The target was a DUF5666 domain-containing protein from an Acidobacteriota bacterium. Its site combined strands bearing aromatic and polar side chains with the neighbouring loops and a short helical stretch, and the binder was a nanobody.

Target sequence: MTRLKQLAFTGVLAATLALTSTSPAWSHHSHAMFDHDKEVTITGTVSQYIFRNPHVFLYMDVKNDAGETITYTVEFSNLTNMLKMGFAATTFKAGDKVTVTMHPLNDGRPGGNYIVATTEDGKQLGRL

Starting nanobody: EVQLVESGGGLVQAGGSLRLSCVASGITIENEIMAWYRQPPGNERDWVATINGGSTDYADSVKGRFTVSRDNAKNTLYLQMNSLEPEDTATYYCWDVFWIIWGQGTLVTVSS

The predicted pose of the binder on its target:
Amino acid sequence: MTRLKQLAFTGVLAATLALTSTSPAWSHHSHAMFDHDKEVTITGTVSQYIFRNPHVFLYMDVKNDAGETITYTVEFSNLTNMLKMGFAATTFKAGDKVTVTMHPLNDGRPGGNYIVATTEDGKQLGRL
Amino acid sequence: EVQLVESGGGLVQAGGSLRLSCVASGITIENEIMAWYRQPPGNERDWVATINGGSTDYADSVKGRFTVSRDNAKNTLYLQMNSLEPEDTATYYCWDVFWIIWGQGTLVTVSS
């Protein structure tokens, strides 16, 4: 029983390790905060635009139905990806109107991970 | 109530080392996007380092000398600062990106 059990256990472990070795866990871990099954669109005024690695961030002020100003935090991508999509350090400045579609935070905090941004003049940038 | 409290600042000779701590309460920091900033005397706050999951990045001026890390069991963010220079003199703040909160800051003074 012991020798046969050890051989079967070893074989099962090897198969399990082969399955886990193909998982791209790194990318999923960095996005665990966001609900990738939802999309939310917000429109507001840029309060801060932080154009640096490892991720670009946009802070924007949005008025809710009660007339309160809520600051949303939108995570974007690294600089290389942002430049490929047509964003630059000058794309936004404080006071600009902006519309963003994003995957929202799982815990209901105001913010998310970007999908697309629309500038005040109607230019769409992002994961088109 | 979410709070960040920095500590570990002080006076150090150029070439020396310090480790800063940022203890969080009211949140679990494990999956948060957090950063260190610093404000030199008479200047604006400058970005120093960011941690997001397993990824870190650094301002060019500190790259190779500073290391950001966290201890999830202690709910604490760290900044290990090595090879300190007088230009590193600043009040250091930790920052939570999505809570949009700062700590009170901890002063680092690097003497020549």

All structures and outcomes were computed rather than measured, with each mutation judged by its predicted effect on the interface. Numbering is sequential along each chain and follows no antibody scheme.

In the starting model, the nanobody's CDR3 lay against the target's strands. Binder W95 touched target Y59, V97 met target F57, and I100 covered target Y59 and T71, while F98 reached towards target M33, F34 and L105. Target R109 formed a salt bridge with binder E32 and contacted binder W99. The target loop carrying R52 and P54 faced CDR2 and framework W47.

The first trial, D57->S in CDR2, made the modelled interface deteriorate. Serine rested on target P54 just as aspartate had, so the contacts did not explain the loss.

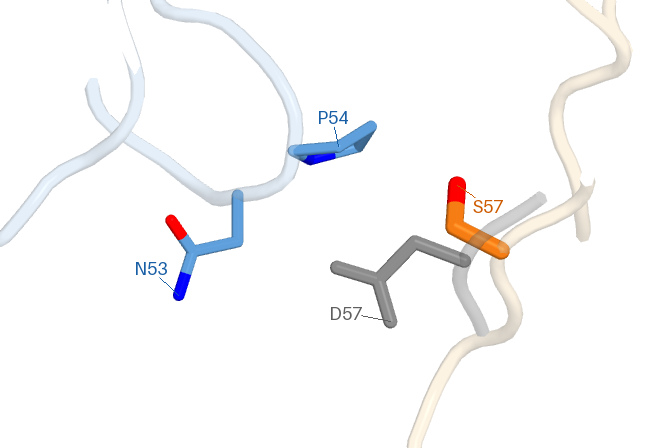
D57->S beside target N53 and P54, with the old side chain in gray, the new one in orange and target residues in blue. In every panel, a dashed line is a polar contact in that particular model; some don't hold up in repeat predictions, and the text doesn't count them.

With I100->G in CDR3, the modelled interface deteriorated sharply. Isoleucine had lain against target Y59 and T71, whereas the glycine variant could not be placed reliably. Removing the side chain probably cost nonpolar contact with the strands and loosened the loop.

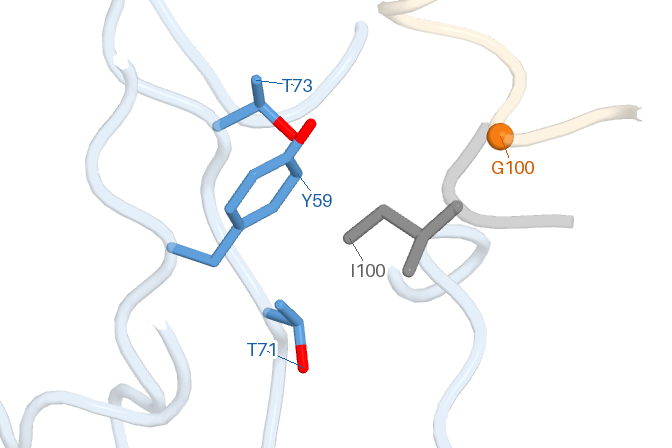
I100->G with target Y59, T71 and T73.

I100->V also brought a deterioration, though a smaller one. Valine only grazed target Y59 and T73, and the contact with T71 was gone. Being one carbon shorter, it apparently could not cover this surface as isoleucine did.

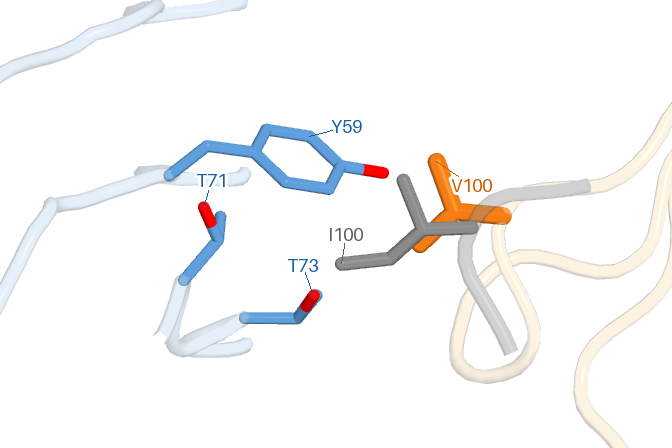
I100->V near target Y59, T71 and T73.

The CDR3 mutation F98->Y left the modelled interface much worse. Phenylalanine had nestled among target M33, F34, T73, L105 and G111, and with tyrosine no dependable arrangement emerged. The added hydroxyl may have been hard to accommodate in these largely nonpolar surroundings.

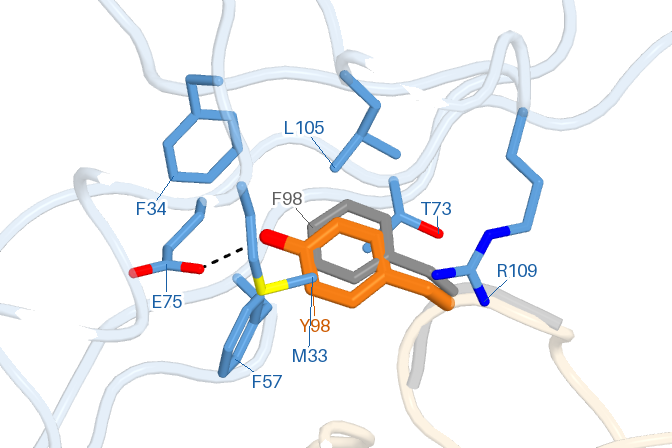
F98->Y among target M33, F34, F57, T73, E75 and L105.

In CDR1, I33->K caused a large deterioration. Isoleucine had touched target M33, but the lysine variant's position on the target was uncertain. A long, charged side chain may have been too costly to bury there.

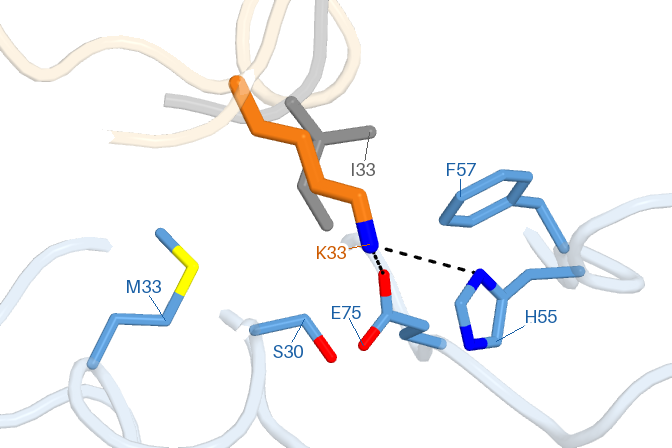
I33->K with target S30, M33, H55, F57 and E75.

At the same position, I33->S improved the modelled interface. Serine exchanged the contact with target M33 for a hydrogen bond to target E75. Elsewhere, binder N52 gained contact with target H55, binder S55 with target P54, and binder F98 with target F57, while binder W95 left target Y59. A small hydroxyl group suits a carboxylate partner, and the reduced bulk may have let neighbouring loops settle closer. S33 was carried forward in the working design, the best sequence so far.

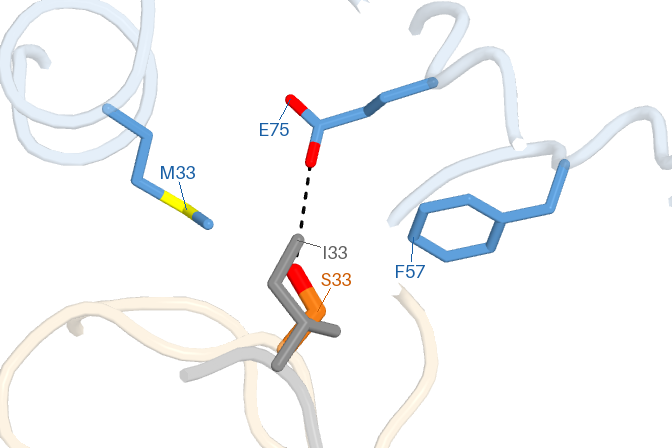
I33->S with target M33, F57 and E75.

Made on that working design, I100->F worsened the modelled interface greatly. Isoleucine's contacts with target Y59 and T71 gave way to an unreliable placement. Since phenylalanine is also hydrophobic, the result suggested that shape and size mattered here too.

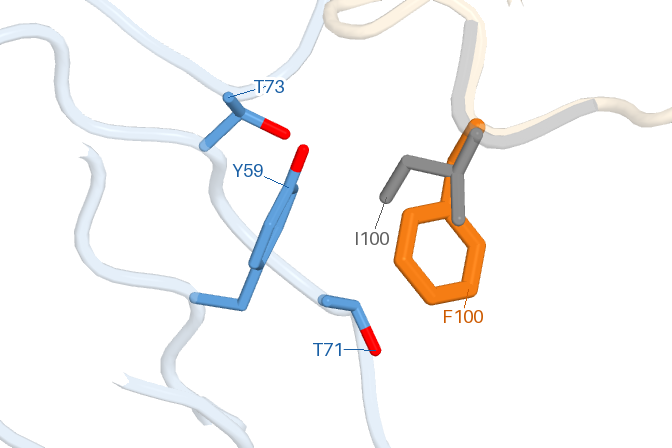
I100->F beside target Y59, T71 and T73.

After F98->K, the modelled interface deteriorated severely. The ring had been surrounded by target M33, F34, F57, T73 and L105, and the lysine variant found no convincing fit. A flexible chain ending in a charge was probably a poor substitute in that hydrophobic pocket.

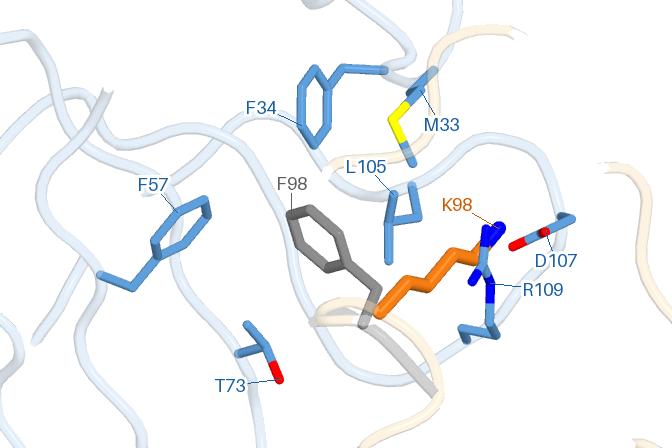
F98->K, with the variant laid onto the earlier design's pose, among target M33, F34, F57, T73 and L105.

Back in CDR2, D57->T produced a steep deterioration. In the working design the aspartate now lay against target N53, while threonine left the docking in doubt. Loss of the carboxylate could account for both this and the serine result, although no specific polar bond supported that reading.

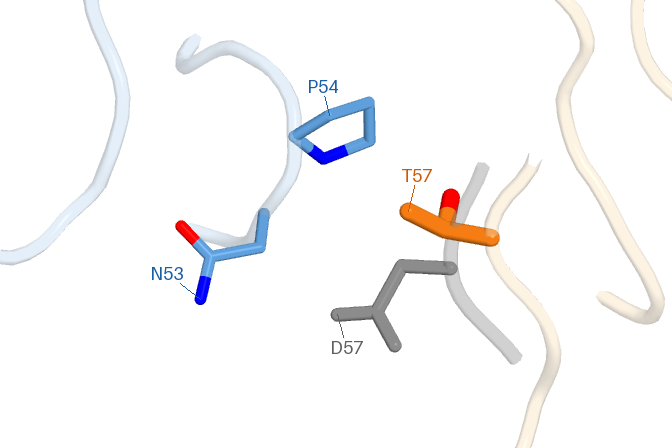
D57->T next to target N53 and P54.

The mutation F98->P made the modelled interface far worse. Where phenylalanine had contacted target M33, F34, F57, T73 and L105, proline gave no trustworthy complex. It probably left the pocket unfilled, and its constrained backbone may also have distorted CDR3.

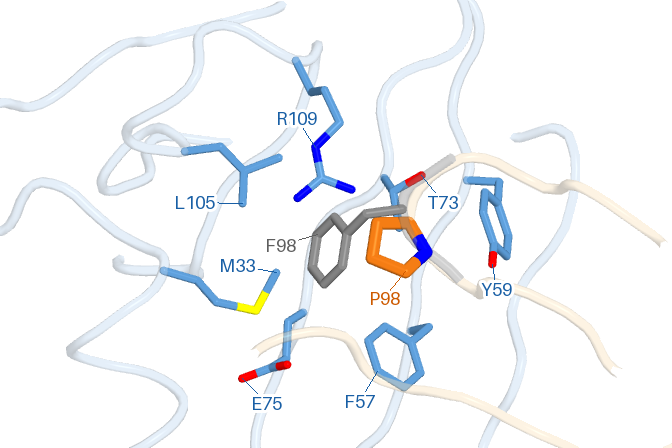
F98->P, with the variant overlaid on the earlier design's pose, near target M33, F57, T73, E75 and L105.

I100->A led to a large deterioration as well. Alanine kept no consistent contact with the target, whereas isoleucine had reached Y59 and T71. As with glycine and valine, the side chain seemed too short for this patch.

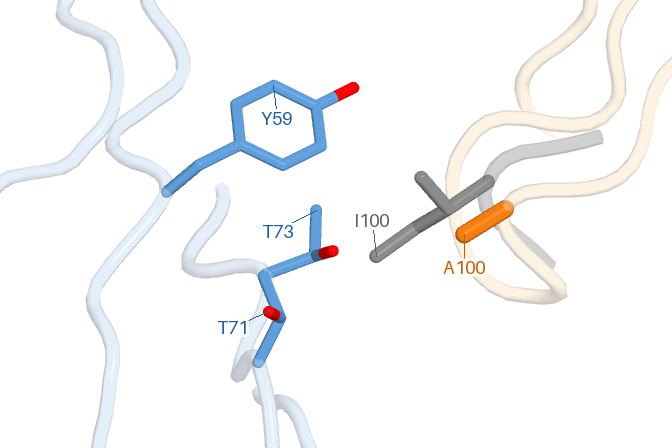
I100->A facing target Y59, T71 and T73.

When F98->Y was tried again, now alongside S33, the modelled interface deteriorated, but less than it had the first time. Tyrosine retained the ring's contacts with target M33, F34, F57, T73 and L105 and added a hydrogen bond to target E75. However, binder N52 lost its own hydrogen bond to E75. The hydroxyl appeared to displace an existing partner, so the new bond may not have repaid the cost of burying a polar group.

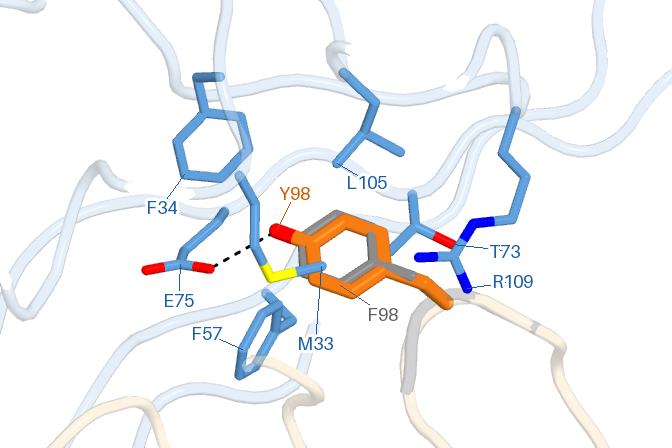
F98->Y with target M33, F34, F57, T73, E75 and L105.

One position earlier in CDR3, V97->F improved the modelled interface and entered the working design. Like valine, phenylalanine lay against target F57 and made backbone hydrogen bonds to target Y59 and T73, although the nanobody shifted on the target. The partners were unchanged, so the gain may have come from a broader aromatic surface against F57 or from the shift itself.

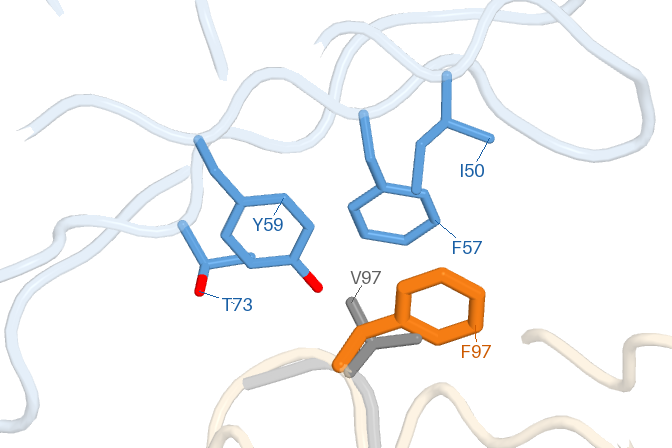
V97->F among target I50, F57, Y59 and T73.

With T56->Y in CDR2, the modelled interface improved, and this mutation was also kept. Threonine and tyrosine each only brushed target P54, leaving the gain unexplained by the contacts.

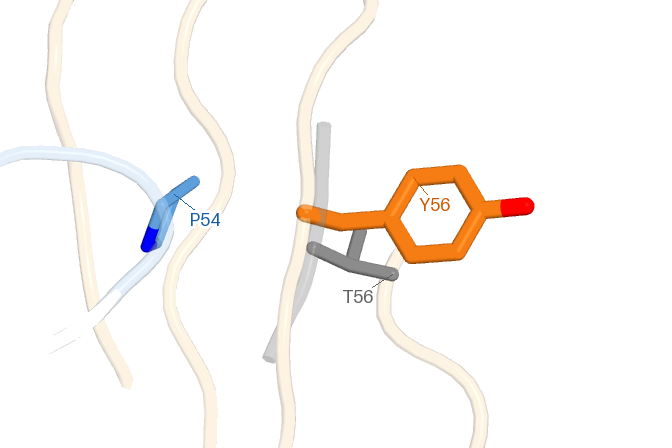
T56->Y beside target P54.

W99->E in CDR3 left the modelled interface essentially unchanged. Tryptophan had leaned on target R109, and glutamate formed a salt bridge with it instead. The nanobody moved: its F98 gained target G111 but lost target E75, and its framework Y37 lost a hydrogen bond to target R52. Arginine can pair with either an aromatic face or a carboxylate, and here the gains and losses seemed to cancel. The working design retained W99.

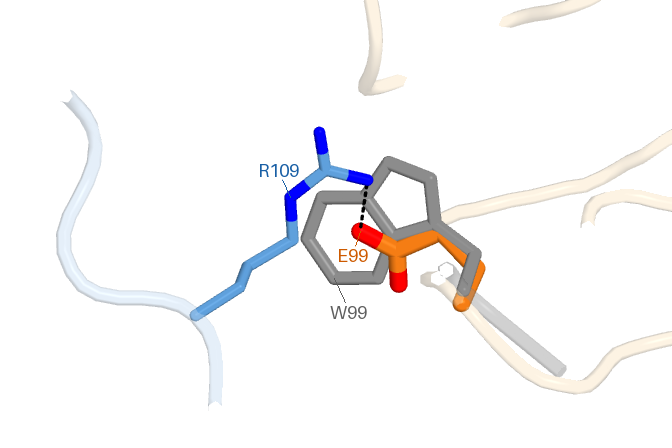
W99->E with target R109.

In CDR2, D57->H made the modelled interface deteriorate heavily. Aspartate had contacted target N53, whereas histidine sat on target P54 with the nanobody repositioned. Binder S55 lost its contact with P54, and binder S33 parted from target F57. The ring may have pushed its neighbours out of place, but bulk alone would not explain why serine and threonine also fared worse than aspartate.

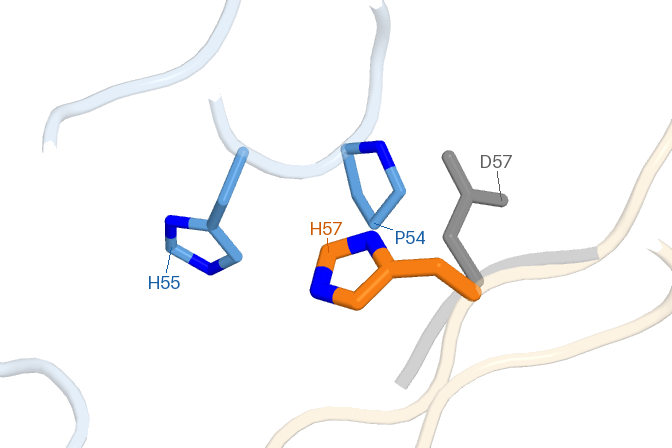
D57->H, with the old binder laid onto the new pose, near target P54 and H55.

The best design overall carried I33->S, T56->Y and V97->F. Its modelled interface was greatly improved over the starting one and was predicted with confidence.

Final nanobody: EVQLVESGGGLVQAGGSLRLSCVASGITIENESMAWYRQPPGNERDWVATINGGSYDYADSVKGRFTVSRDNAKNTLYLQMNSLEPEDTATYYCWDFFWIIWGQGTLVTVSS

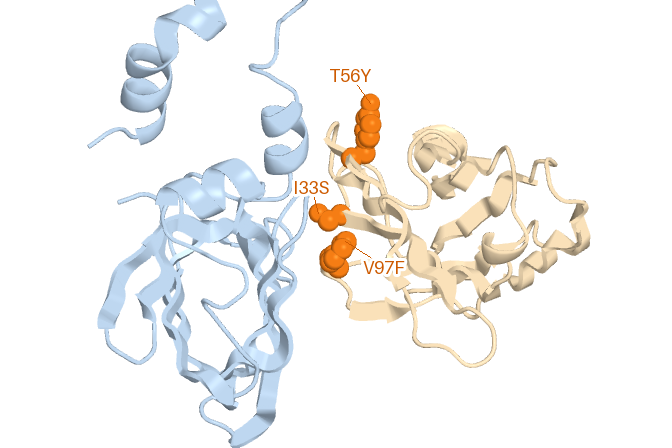
The whole final complex, with the target in pale blue, the binder in pale orange and the side chains that differ from the start as orange spheres.

The predictions favored a hydrophobic CDR3 spread across the target's strands and the adjoining pocket. At binder position 98, phenylalanine did better than tyrosine, lysine or proline among target M33, F34, F57, T73 and L105. Position 97 preferred phenylalanine to valine against target F57, with its backbone bonded to target Y59 and T73. Position 100 called for isoleucine over target Y59 and T71, as both smaller side chains and an aromatic ring did worse. Position 99 was more tolerant, meeting target R109 about equally well with tryptophan or glutamate.

Around that core, the predictions favored a small hydrogen-bonding residue at binder position 33, sharing target E75 with binder N52. In CDR2 they preferred tyrosine at 56 and aspartate at 57, though neither preference had a clear structural cause. The changes they argued against were lysine at 33, added polarity or proline at 98, shrinking or enlarging I100, and replacing D57 with serine, threonine or histidine.